# A nanobody against an arginine-centred site on a bacterial transporter

An arginine on one of the target's helices sits in the middle of this site, with a proline and a histidine on neighbouring loops and a pair of aromatic residues nearby. The target is a bacterial transporter, or possibly one domain of it, and the binder is a nanobody.

Target sequence: MDTNKQPANRPALEGITLEMMVTQLSERIGWEAMGAAVPIRCFAHDPSIKSSLKFLRRTPWARAKVEELYLRVK

Starting nanobody: DVQLVESGGGLVQPGGSLRLSCVASGFTFSKHYMGWVRQAPGKGLEWVSEIDPKGTTYYADSVKGRFAISRDNAKNTLYLQMNRLKPEDTAVYYCARGEEGYLFREYAGQGTQVTVSS

Nothing here is measured in the lab; every structure and every effect is a computed prediction. Numbering runs sequentially along each chain and follows no antibody scheme.

The arginine is target R41. In the starting model, binder E50 and E100 form salt bridges with it, binder W47 and Y58 lie against it, and binder G101 hydrogen-bonds to its backbone. On one side, binder Y102 meets target F55 and W61. On the other, binder residues 59 to 61 run along target A44, H45 and D46. Binder L45 rests on target P39. Each variant is made from the best design so far, the incumbent, and compared with it.

## The contacts around target R41

The first variant is G101→Q, in the binder's CDR3 loop, where the glycine shares a main-chain hydrogen bond with target R41. The substitution is predicted to be strongly deleterious. The nanobody is no longer placed with any confidence, so there are no new contacts to read. Glutamine has the same backbone groups to offer, which suggests a problem with room for its side chain or with the shape of the loop.

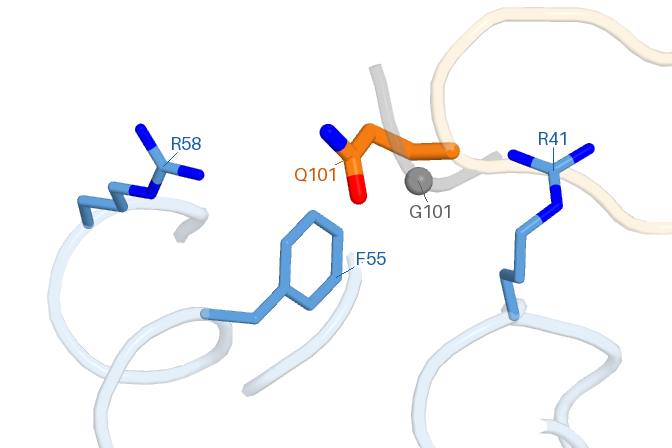
Binder G101→Q beside target R41, F55 and R58, with the old side chain in gray, the new one in orange and the target's residues in blue. The close-ups each come from a single predicted structure, whose polar contacts are dashed; some don't hold up in repeat predictions, and the text doesn't count them.

E50→Y changes the binder glutamate at the edge of CDR2, one of the two acids paired with target R41. This variant comes out far behind in the prediction, and its position on the target is uncertain. A tyrosine can stack against an arginine, but it is bulkier than glutamate and uncharged, so the missing salt bridge is a likely cause.

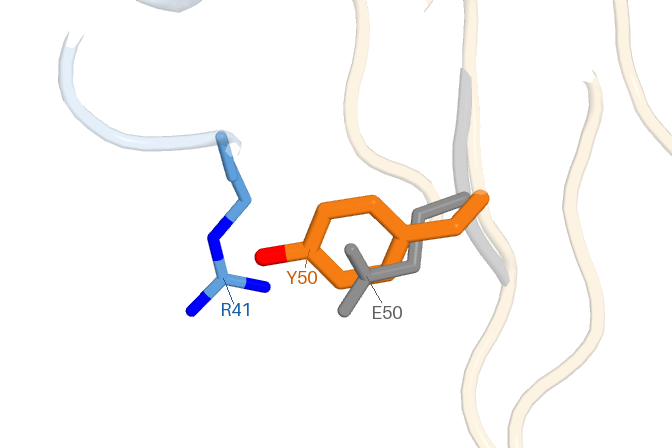
Binder E50→Y, laid onto the earlier design's pose, with target R41.

G101→S puts a small polar side chain on the binder residue that meets the backbone of target R41. The result is a large predicted loss, with no reliable model of the complex. Serine adds very little volume, so either the space is extremely tight or the loop needs backbone angles that only glycine adopts easily.

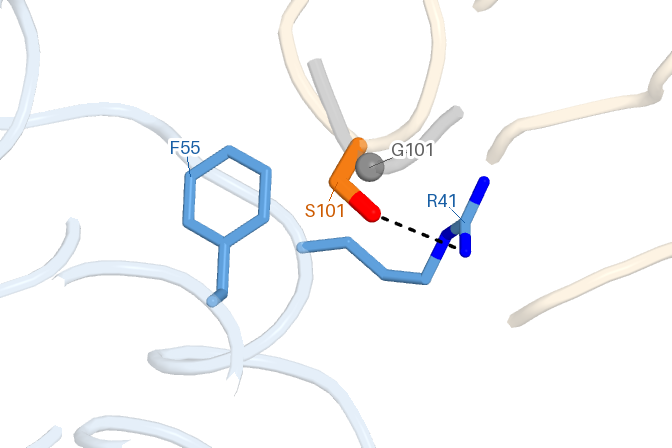
Binder G101→S with target R41 and F55.

With G101→F, the same hydrogen-bonding glycine becomes an aromatic residue in the neighbourhood of target F55. This is predicted to diminish binding sharply, and no dependable pose emerges. Any ring packing on offer apparently cannot make up for disturbing the close approach of the two backbones.

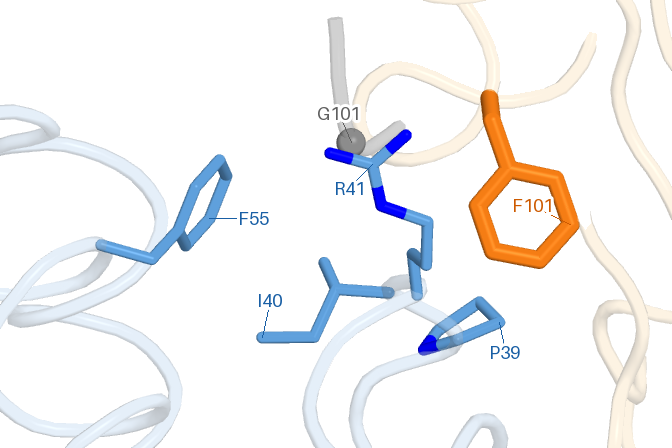
Binder G101→F, superposed on the earlier design's pose, with target P39, I40, R41 and F55.

G101→I brings a branched aliphatic side chain to that main-chain contact with target R41. The prediction puts it far behind the incumbent and leaves its docking unresolved. Branching next to the backbone both takes up space and restricts conformation, and either could be responsible.

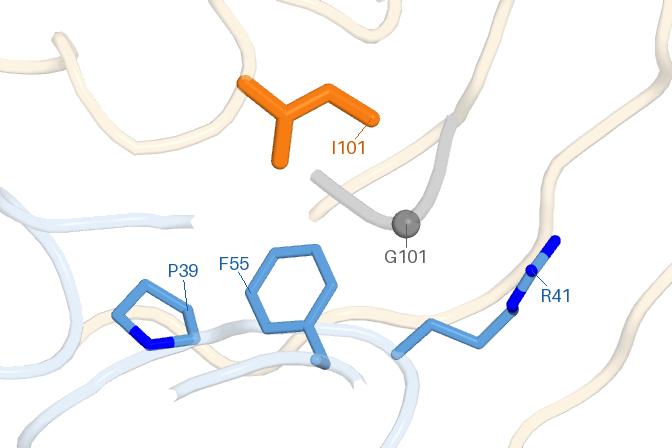
Binder G101→I, placed in the earlier design's pose, with target P39, R41 and F55.

## CDR3 against target F55, R58 and W61

Binder Y102 leans on the rings of target F55 and W61, and Y102→M exchanges it for a flexible hydrophobic chain. A large predicted loss follows. The complex is too uncertain to show where the methionine goes, but I suspect that this aromatic surface suits a flat, rigid partner.

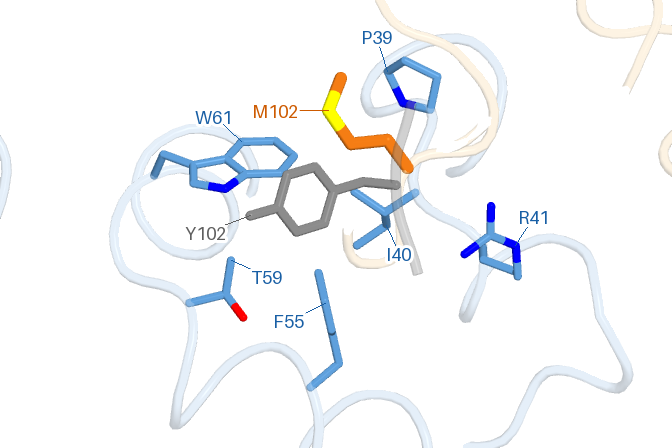
Binder Y102→M among target P39, I40, R41, F55, T59 and W61.

E100→R reverses the charge of the binder residue that forms salt bridges with both target R41 and target R58. It is predicted to be highly deleterious, and the model settles on no trustworthy arrangement. The probable reason is electrostatic: the salt bridges go, and a positive charge arrives beside two others.

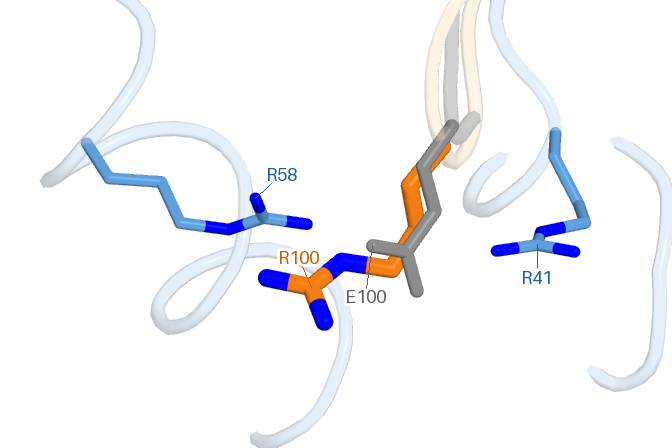
Binder E100→R with target R41 and R58.

## The strand after CDR2

Binder Y58 lies against target R41, and Y58→D replaces its ring with a short acidic side chain. The variant comes out behind in the prediction, though by less than the earlier ones, and the starting design remains the incumbent.

The new contacts look attractive. Binder D58 still touches target R41, adds a salt bridge to it, and both touches and hydrogen-bonds to target H45. Binder D61 also gains a hydrogen bond to that histidine, while binder W47 loses its contact with it. These changes do not readily explain a loss. Perhaps an arginine already paired with two acids gains little from a third, and the aromatic packing is worth more than the added polar bonds.

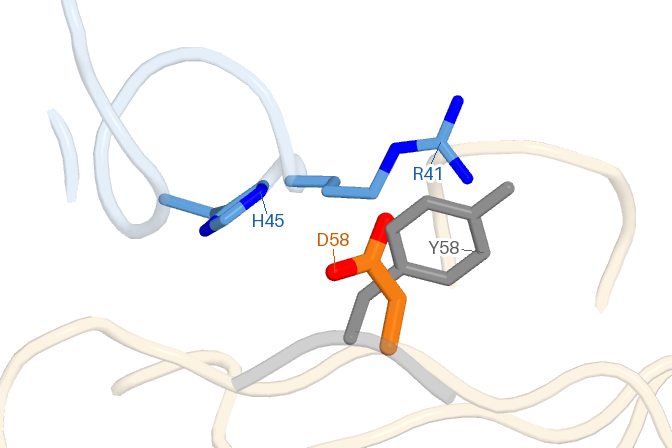
Binder Y58→D with target R41 and H45.

## Along the CDR3 loop

F104→P falls further along the binder's CDR3, at a phenylalanine that makes no lasting contact with the target. The substitution is predicted to be beneficial, and this variant becomes the incumbent, so P104 is carried forward. The proline has no regular partner on the target either, and the contacts therefore do not explain the gain. One possibility is that its restricted backbone helps hold the loop in a shape that fits the site.

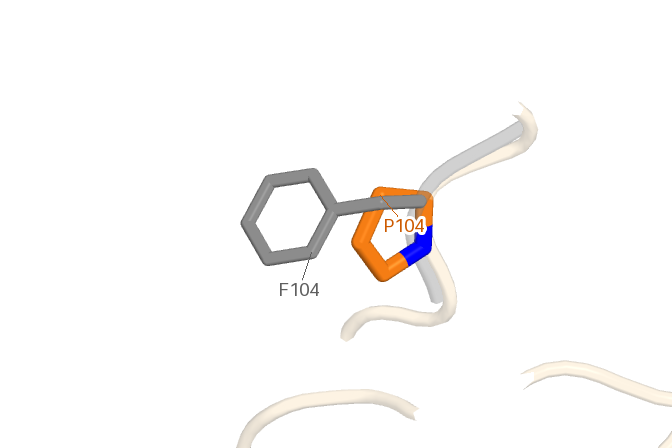
Binder F104→P, with no target residue near enough to be drawn.

On this background, G101→P puts a proline where the binder's main chain bonds to that of target R41. The predicted loss is large, and the nanobody has no well-defined placement. Proline lacks an amide hydrogen and permits only a narrow range of backbone angles, so it probably cannot reproduce the glycine's geometry.

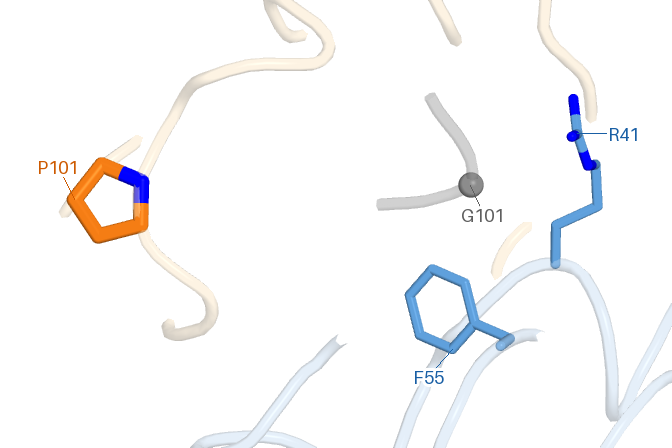
Binder G101→P, overlaid on the earlier design's pose, with target R41 and F55.

G101→E turns the glycine at the target R41 backbone into an acid, close to both that arginine and target R58. Binding is predicted to diminish greatly, with no credible pose to inspect. Even a complementary charge seems unable to pay for having a side chain at this spot.

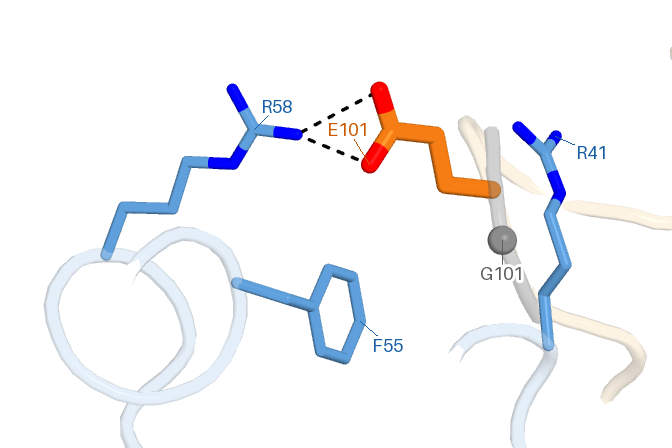
Binder G101→E with target R41, F55 and R58.

In the current incumbent, the steady partner of binder Y102 is target W61. Y102→V swaps the ring for a compact hydrophobic group. It finishes far behind in the prediction, and its contacts cannot be assigned with confidence. Valine presumably offers too little flat surface to cover a tryptophan.

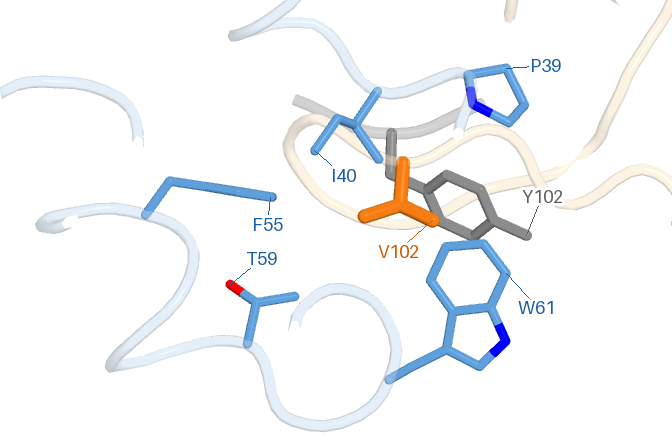
Binder Y102→V with target P39, I40, F55, T59 and W61.

Y102→L puts a longer aliphatic side chain in place of the tyrosine that touches target W61. This is predicted to be strongly deleterious, and the docking is again uncertain. Taken with methionine and valine, it suggests that hydrophobicity alone is insufficient here.

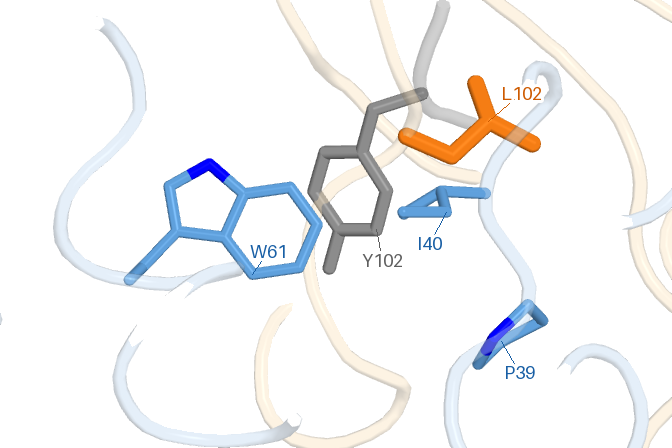
Binder Y102→L with target P39, I40 and W61.

G101→S returns, now with P104 in the loop, at the glycine that still hydrogen-bonds to the backbone of target R41. The outcome is a large predicted loss, without a convincing complex. Whatever the proline does for CDR3, it does not appear to relax the need for glycine.

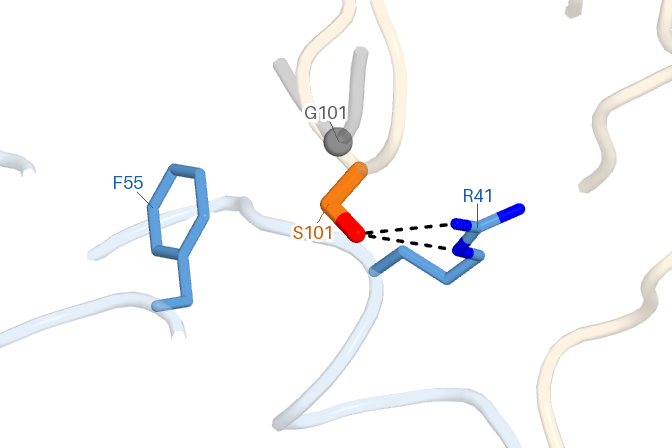
Binder G101→S shown beside target R41 and F55.

R105→Y replaces the binder arginine next to P104, another residue with no persistent target contact. The variant falls far behind the incumbent in the prediction. The tyrosine does not engage the target steadily either, so the contacts give no explanation. The arginine may support the loop from within the nanobody, though that is conjecture.

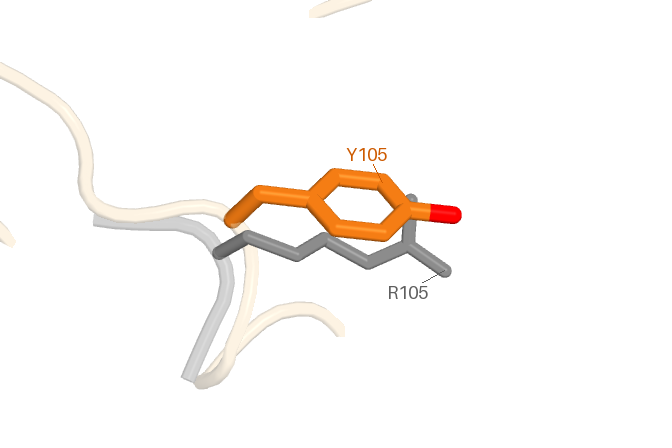
Binder R105→Y, with no target residue within drawing distance.

Y102→R exchanges the binder tyrosine resting on target W61 for a cation with a planar tip, a group that often stacks on tryptophan. It is predicted to diminish binding severely, and no secure pose results. Like the other replacements here, it removes the aromatic ring, which is the likeliest common cause. Its charge may also sit poorly near the target's arginines.

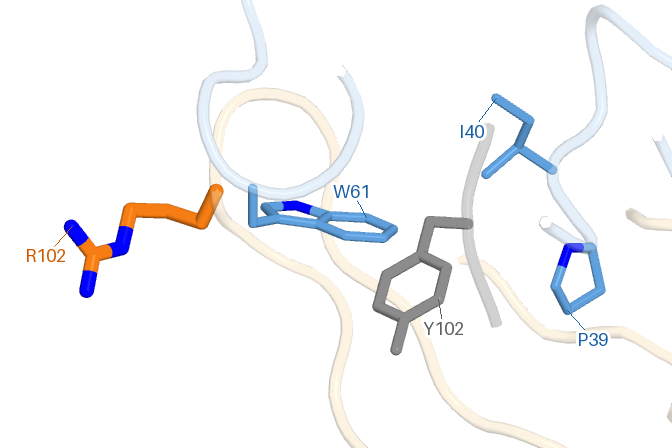
Binder Y102→R, laid onto the earlier design's pose, with target P39, I40 and W61.

## The framework beside target H45

Binder Y59, on the strand after CDR2, is linked to target H45 by a backbone hydrogen bond, and Y59→L makes its side chain smaller and aliphatic. The substitution is predicted to boost binding, and it joins P104 in the incumbent. Binder L59 keeps the hydrogen bond, while its neighbour Y58 now also lies against target H45. The benefit may be indirect, with leucine letting the strand settle so that the adjacent ring reaches the histidine.

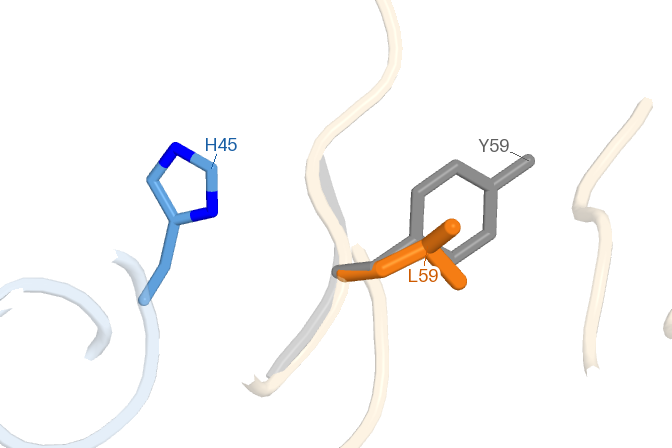
Binder Y59→L with target H45.

## The interface as a whole

The best design overall is F104→P/Y59→L, which comes out far ahead of the starting nanobody in the prediction and has a confidently modelled interface.

Final nanobody: DVQLVESGGGLVQPGGSLRLSCVASGFTFSKHYMGWVRQAPGKGLEWVSEIDPKGTTYLADSVKGRFAISRDNAKNTLYLQMNRLKPEDTAVYYCARGEEGYLPREYAGQGTQVTVSS

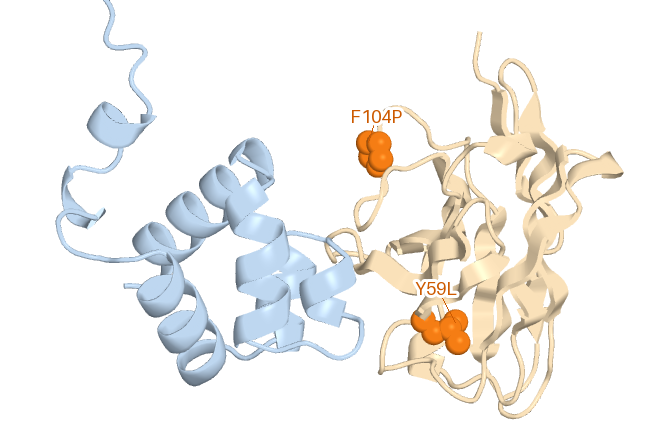
The whole final complex, with the target in pale blue, the binder in pale orange and the side chains that differ from the start as orange spheres.

The predictions favor a binder that encloses target R41. That means acids at binder positions 50 and 100, the latter also reaching target R58, with the rings of binder W47 and Y58 alongside. Binder position 101 is best left as glycine for the backbone hydrogen bond, since every replacement tried, whether small, bulky or charged, gives a large predicted loss. At binder position 102, tyrosine is preferred against target W61. No other aromatic is tested there, so the roles of the ring and the hydroxyl remain unseparated.

The binder's framework completes the modelled interface. Its L45 and W47 cover target P39, and W47 extends over target I40, A44 and H45. Binder L59, A60 and D61 follow target A44 to D46 through packing and backbone hydrogen bonds. Of these framework residues only position 59 is varied, so the preferences of the others are unknown.

The predictions argue against a positive charge at binder position 100 or 102, an aliphatic residue at 102, tyrosine for the acid at 50 or the arginine at 105, and an extra acid in place of the ring at 58. They favor keeping the side chains that meet the target and adjusting their surroundings, here with proline at binder position 104 and leucine at 59.